Biochemist: A phenylalanine, the second of an adjacent pair, stands out near the C terminus of our target, the toxin CcdB.

The target sequence is: MDYLAVFTLKNRPEQLVLVLSHPLMAEAGSVVAAPLLDTARFAVASTLNPVFDFGGRQVALATEQLAAIPLKELGQQVTSLEVHEYPIANAINRLFFGI

The 80-residue minibinder starts as: MEEARRIIRNFIRQLREALASGKMTIQQLKALLVFVPMFIKFLEKKLAEAGGNDEEIKSLIRQLREAYAETERQLAEAES

Here is the predicted structure of the unmutated complex.
Amino acid sequence: MDYLAVFTLKNRPEQLVLVLSHPLMAEAGSVVAAPLLDTARFAVASTLNPVFDFGGRQVALATEQLAAIPLKELGQQVTSLEVHEYPIANAINRLFFGI
Amino acid sequence: MEEARRIIRNFIRQLREALASGKMTIQQLKALLVFVPMFIKFLEKKLAEAGGNDEEIKSLIRQLREAYAETERQLAEAES
């Protein structure tokens, strides 16, 4: 599993999720992930919801919608957002610790 | 394994500071209830692999369980 990997979900293959938990933690059989949502359909709340250009569309990380997802429910890895590590890390820190 | 322990130690330190602040939102508290069990499950697996004989892993699990209980208390208070 790559760092900051983007997956589809087996039950909702149109749904992209960004894995927020460290890849080493997946050894326990699950990850924590949050959806990537089209900005046309999701109201962005400052640095909590960083926006990325994904395949020519603007998507936002809905950081506050994170959930634990069993590895067996993940579909295919589509890409990695490692190049966007800093805004993603800032969103996580803001969510958990208000920074 | 040492990297994972460092990640978890840093998370616990920040979590305790945030919980002690008394300023966590319902959204933040709910997010913690999702993340903390992942760390506990990981450490429980590693403790079992070590035959139950790793005092740092036991300490980290205990600290995470205490933080989880405090998170539940603050969430219940905020939602009451």
């Amino acid at each position: 599993m790559d760092y900051l990997a983007v997956f589809t979900l087996k039950n909702r293959p149109e749904q992209l999720v960004l894995v927020l938990s460290h890849p080493l933690m997946a050894e326990a059989g699950s990850v924590v992930a949050a959806p990537l949502l089209d900005t046309a359909r999701f109201a962005v709340a400052s640095t909590l919801n960083p926006v990325f250009d994904f395949g020519g569309r603007q998507v936002a990380l809905a950081t506050e919608q994170l959930a634990a997802i069993p590895l067996k429910e993940l579909g295919q890895q589509v890409t990695s957002l490692e190049v966007h590590e800093y805004p993603i890390a800032n969103a996580i820190n803001r969510l958990f610790f208000g920074i | 394994m040492e990297e994972a322990r460092r990640i978890i130690r840093n998370f616990i330190r920040q979590l305790r500071e945030a919980l002690a602040s008394g300023k966590m939102t319902i959204q933040q508290l709910k997010a913690l209830l999702v993340f903390v069990p992942m760390f506990i499950k990981f450490l429980e697996k590693k403790l079992a692999e070590a035959g139950g004989n790793d005092e740092e892993i036991k300490s980290l699990i205990r600290q995470l369980r205490e933080a989880y209980a405090e998170t539940e208390r603050q969430l219940a208070e905020a939602e009451s």

What kind of evidence do we have?

Structural biologist: The structures and binding effects alike are computed estimates that only experiments could confirm.

Biochemist: The first candidate is Q28I, in the binder's second helix. What does Gln28 touch?

Structural biologist: The starting design has no reliable placement on the target, so I cannot say. The mutant is a poorer predicted binder. It has no dependable placement either, leaving the loss unexplained.

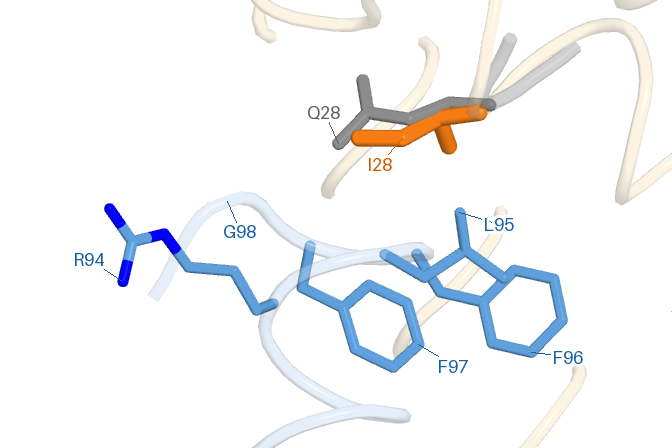
Q28I is shown with target Arg94 through Gly98, with the old side chain gray, the new one orange and target residues blue. Dashes in these pictures mark polar contacts in a single prediction; the text follows the consensus of the predictions, so the two can differ.

Biochemist: What about Q27R, next door?

Structural biologist: The partners of Gln27 are equally uncertain. Arginine is predicted to be tolerated, but the binding mode stays unresolved, and the start remains the current lead.

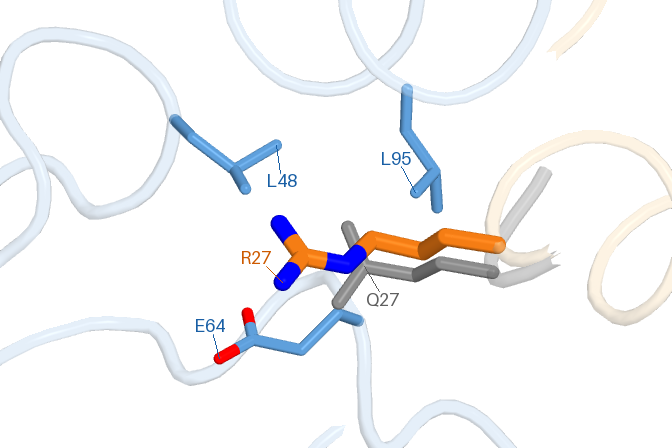
Q27R is shown with target Leu48, Glu64 and Leu95.

Biochemist: And A4Y, in the first helix?

Structural biologist: Ala4 has no contacts I can trust. Predicted binding is about the same, so the mutation is not kept. The tyrosine only grazes target Met25, probably too lightly to matter.

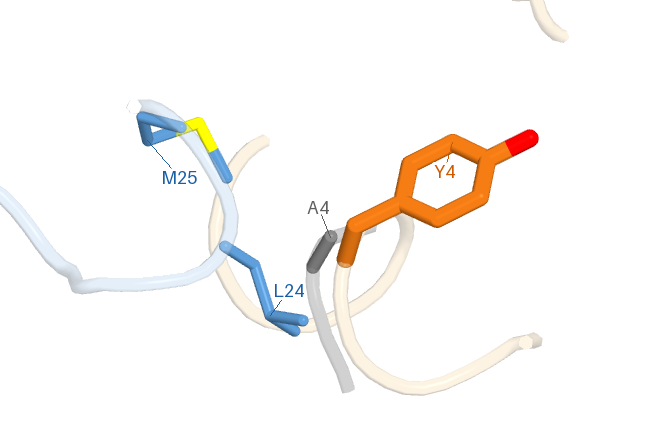
A4Y appears with target Leu24 and Met25.

Biochemist: K45R exchanges one positive side chain for another in the second helix. What happens?

Structural biologist: Lys45 cannot be placed against the target at this stage. The candidate is predicted to bind more weakly, and its model is too uncertain to show why.

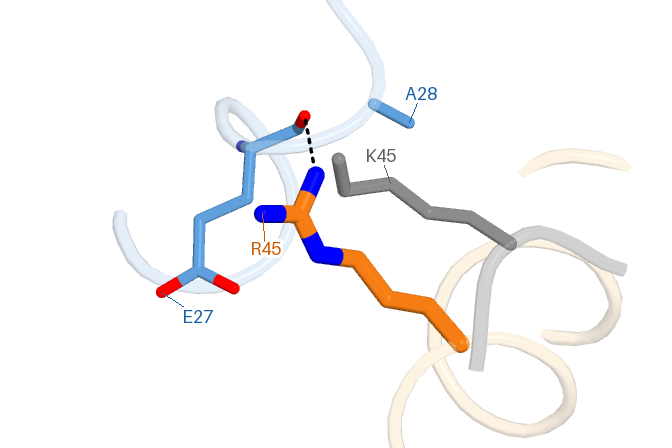
K45R is drawn with target Glu27 and Ala28.

Biochemist: L32N puts a polar residue in the same helix. How does it fare?

Structural biologist: The contacts of Leu32 are unknown. This mutation is predicted to be advantageous, and the candidate becomes the current lead. The binder now takes a defined position, with Asn32 hydrogen bonding to the backbone of target Phe96. Leucine's side chain cannot make that bond, which plausibly helps locate the helix.

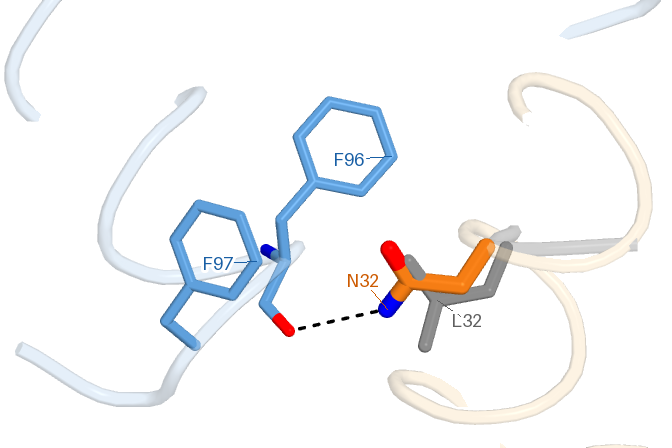
L32N is shown with target Phe96 and Phe97.

Biochemist: With Asn32 carried forward, what does F39Y do?

Structural biologist: Phe39, in the second helix, rests against target Met25. The change is predicted to be tolerated, without displacing the current lead. Tyrosine meets the same methionine, suggesting that the ring makes the contact and the hydroxyl adds little.

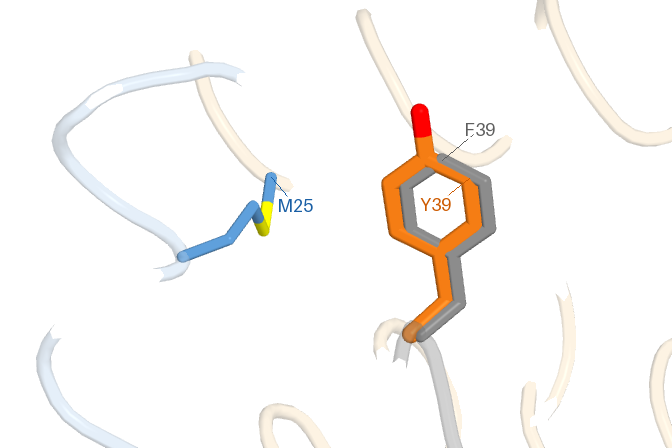
F39Y appears with target Met25.

Biochemist: And F35L, one turn earlier?

Structural biologist: Phe35 nestles among target Leu20, Ser21, Val32 and Phe96. The leucine variant is a poorer predicted binder, and its position on the target becomes uncertain. Leucine is hydrophobic too, but may be too small to span that patch.

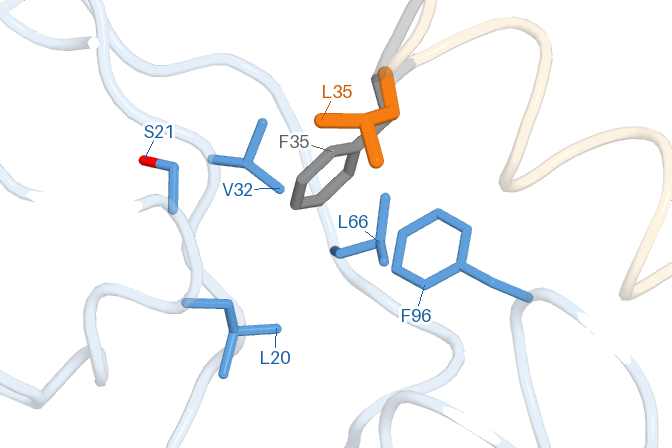
F35L is drawn with target Leu20, Ser21, Val32, Leu66 and Phe96.

Biochemist: Back at binder position 27, how does Q27I compare?

Structural biologist: In the current lead, Gln27 lies against target Glu64 and Leu95. Predicted binding hardly changes, so glutamine stays. Isoleucine only brushes those residues, while binder Asn32 gains packing against target Phe96. These shifts may offset each other, or the position may simply be permissive, as the arginine result also suggests.

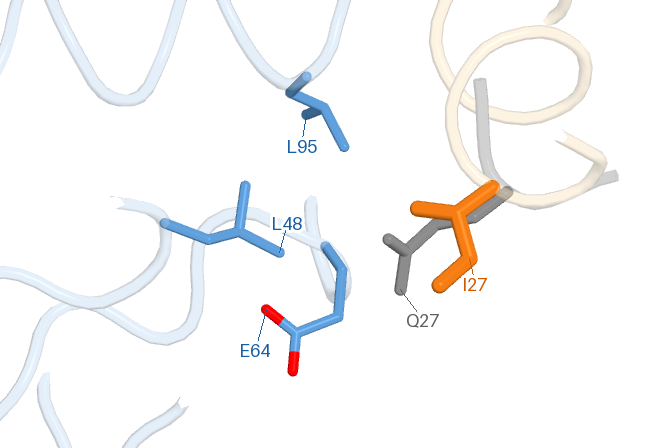
Q27I is shown with target Leu48, Glu64 and Leu95.

Biochemist: What comes of Q14W, in the first helix?

Structural biologist: Gln14 sits against target Phe97. Tryptophan is predicted to be severely damaging, and no reliable binding mode remains. Its double ring may be too bulky for the space beside that phenylalanine.

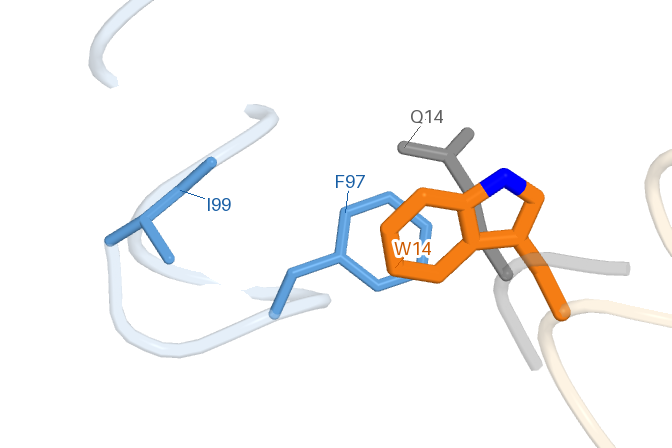
Q14W appears with target Phe97 and Ile99.

Biochemist: How about F42L, in the second helix?

Structural biologist: Phe42 covers target Leu24 and Met25. With leucine, the design is predicted to bind more weakly. It can no longer be placed with confidence, perhaps because the smaller side chain covers less of this nonpolar surface.

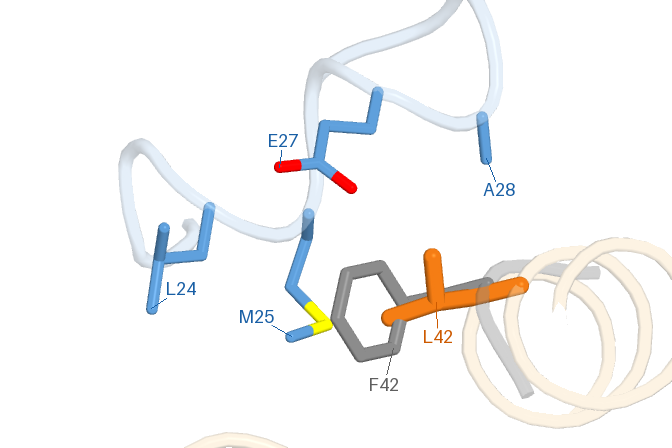
F42L is drawn with target Leu24, Met25, Glu27 and Ala28.

Biochemist: F11L makes that substitution in the first helix. What is the result?

Structural biologist: Phe11 contacts target Phe97. This candidate is a much poorer predicted binder, with no settled position on the target. Packing between the two aromatic rings probably supplies something that leucine cannot.

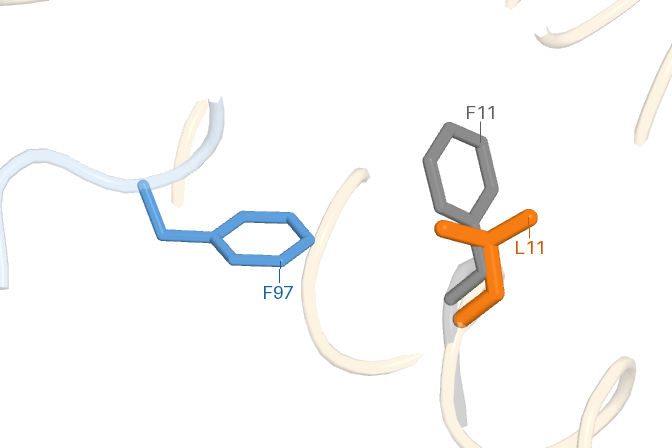
F11L is shown with target Phe97.

Biochemist: What does K45H do?

Structural biologist: Lys45 lies alongside target Glu27 in the current lead. Histidine is predicted to be tolerated, but is not carried forward. It touches target Glu27 and Ala28, so an added contact need not bring a gain. These contacts do not explain why arginine fares differently in the starting design.

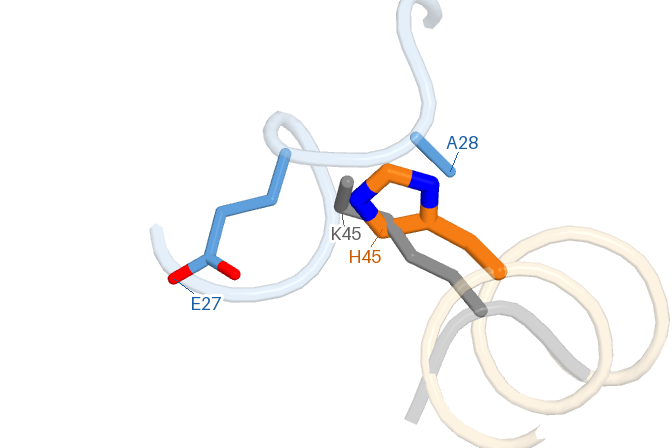
K45H appears with target Glu27 and Ala28.

Biochemist: Q28N shortens a side chain by one methylene group. What follows?

Structural biologist: Gln28 now hydrogen bonds to the backbone of target Arg94 and leans on Leu95. The asparagine variant is predicted to bind far more tightly and becomes the current lead. Asn28 hydrogen bonds to the backbones of both target residues. Binder Ala31 also gains packing against target Leu66, as does binder Asn32 against target Phe96. The shorter amide probably lets the helix sit closer. Isoleucine has no side-chain group for such bonds, which would fit its earlier result.

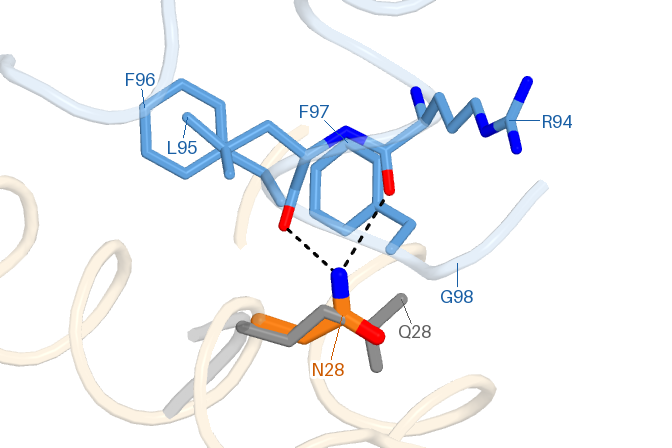
Q28N is drawn with target Arg94 through Gly98.

Biochemist: With both asparagines in place, what about M24L, in the loop between the binder's first two helices?

Structural biologist: Met24 makes only glancing contact with target Phe96. The candidate is a better predicted binder and takes over as the current lead. Binder Leu24 settles against target Phe97, where its compact, branched shape may fit better than flexible methionine.

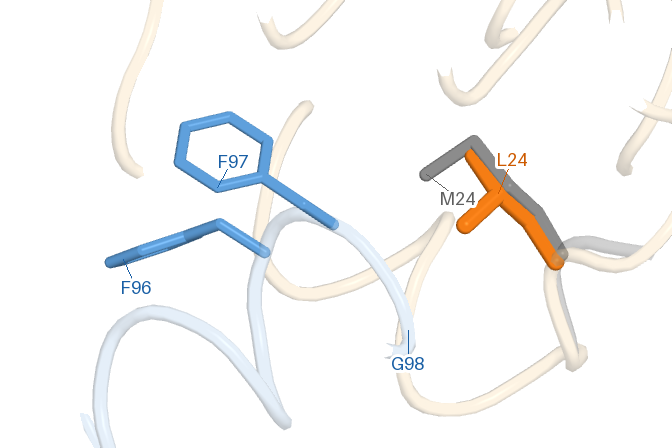
M24L is shown with target Phe96, Phe97 and Gly98.

Biochemist: And L24R, at that same binder position?

Structural biologist: It replaces the leucine resting on target Phe97. The mutation is predicted to be highly damaging, so leucine stays. The arrangement of the complex becomes uncertain, presumably because a long, charged side chain suits this nonpolar spot less than leucine or methionine does.

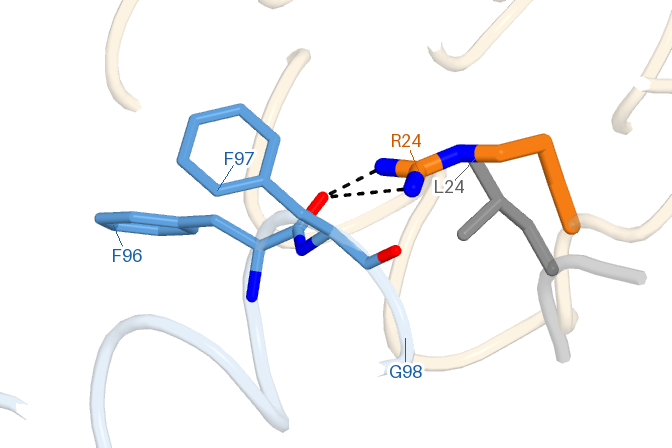
L24R appears with target Phe96, Phe97 and Gly98.

Biochemist: How does L15M, in the first helix, turn out?

Structural biologist: Leu15 lightly touches target Phe96 and Phe97. The methionine variant is predicted to bind far more weakly. It keeps only a faint contact with Phe97, a difference too small to explain so large a loss. Leucine might support the binder's own helix packing, but that is conjecture.

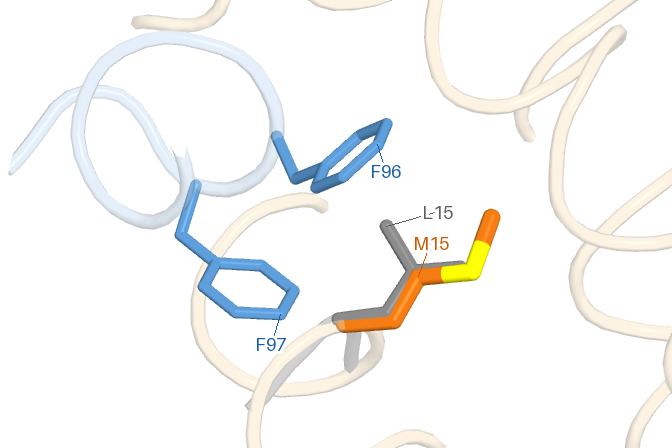
L15M is drawn with target Phe96 and Phe97.

Biochemist: Which design is best overall?

Structural biologist: The one carrying L32N, Q28N and M24L. It is a far better predicted binder than the start, with a confidently modelled interface.

Its sequence is: MEEARRIIRNFIRQLREALASGKLTIQNLKANLVFVPMFIKFLEKKLAEAGGNDEEIKSLIRQLREAYAETERQLAEAES

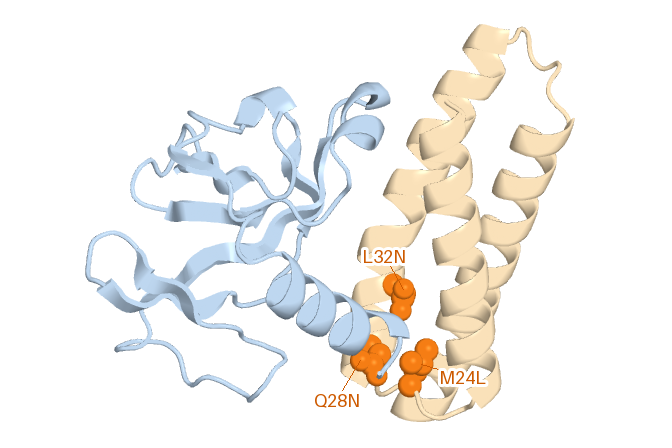
The final complex has the target in pale blue and the binder in pale orange, with side chains that differ from the start as orange spheres.

Biochemist: So what does this target want from a binder?

Structural biologist: The predictions favor short amides at binder positions 28 and 32, where asparagines hydrogen bond to the target backbone from Arg94 to Phe96. Around target Phe97, they favor an aromatic ring at binder position 11 and leucine at 24, with Gln14 and Leu15 retained.

Along the second helix, they prefer phenylalanine at 35, against target Leu20, Ser21, Val32 and Phe96, and at 42, against target Leu24 and Met25. Binder position 39 accepts phenylalanine or tyrosine, and positions 4 and 27 tolerate the substitutions tried.

The changes to avoid in the binder, on these predictions, are leucine in place of the rings at 11, 35 or 42, tryptophan at 14, methionine at 15, arginine at 24 or 45, and nonpolar side chains at 28 or 32, where the target backbone offers hydrogen bonds.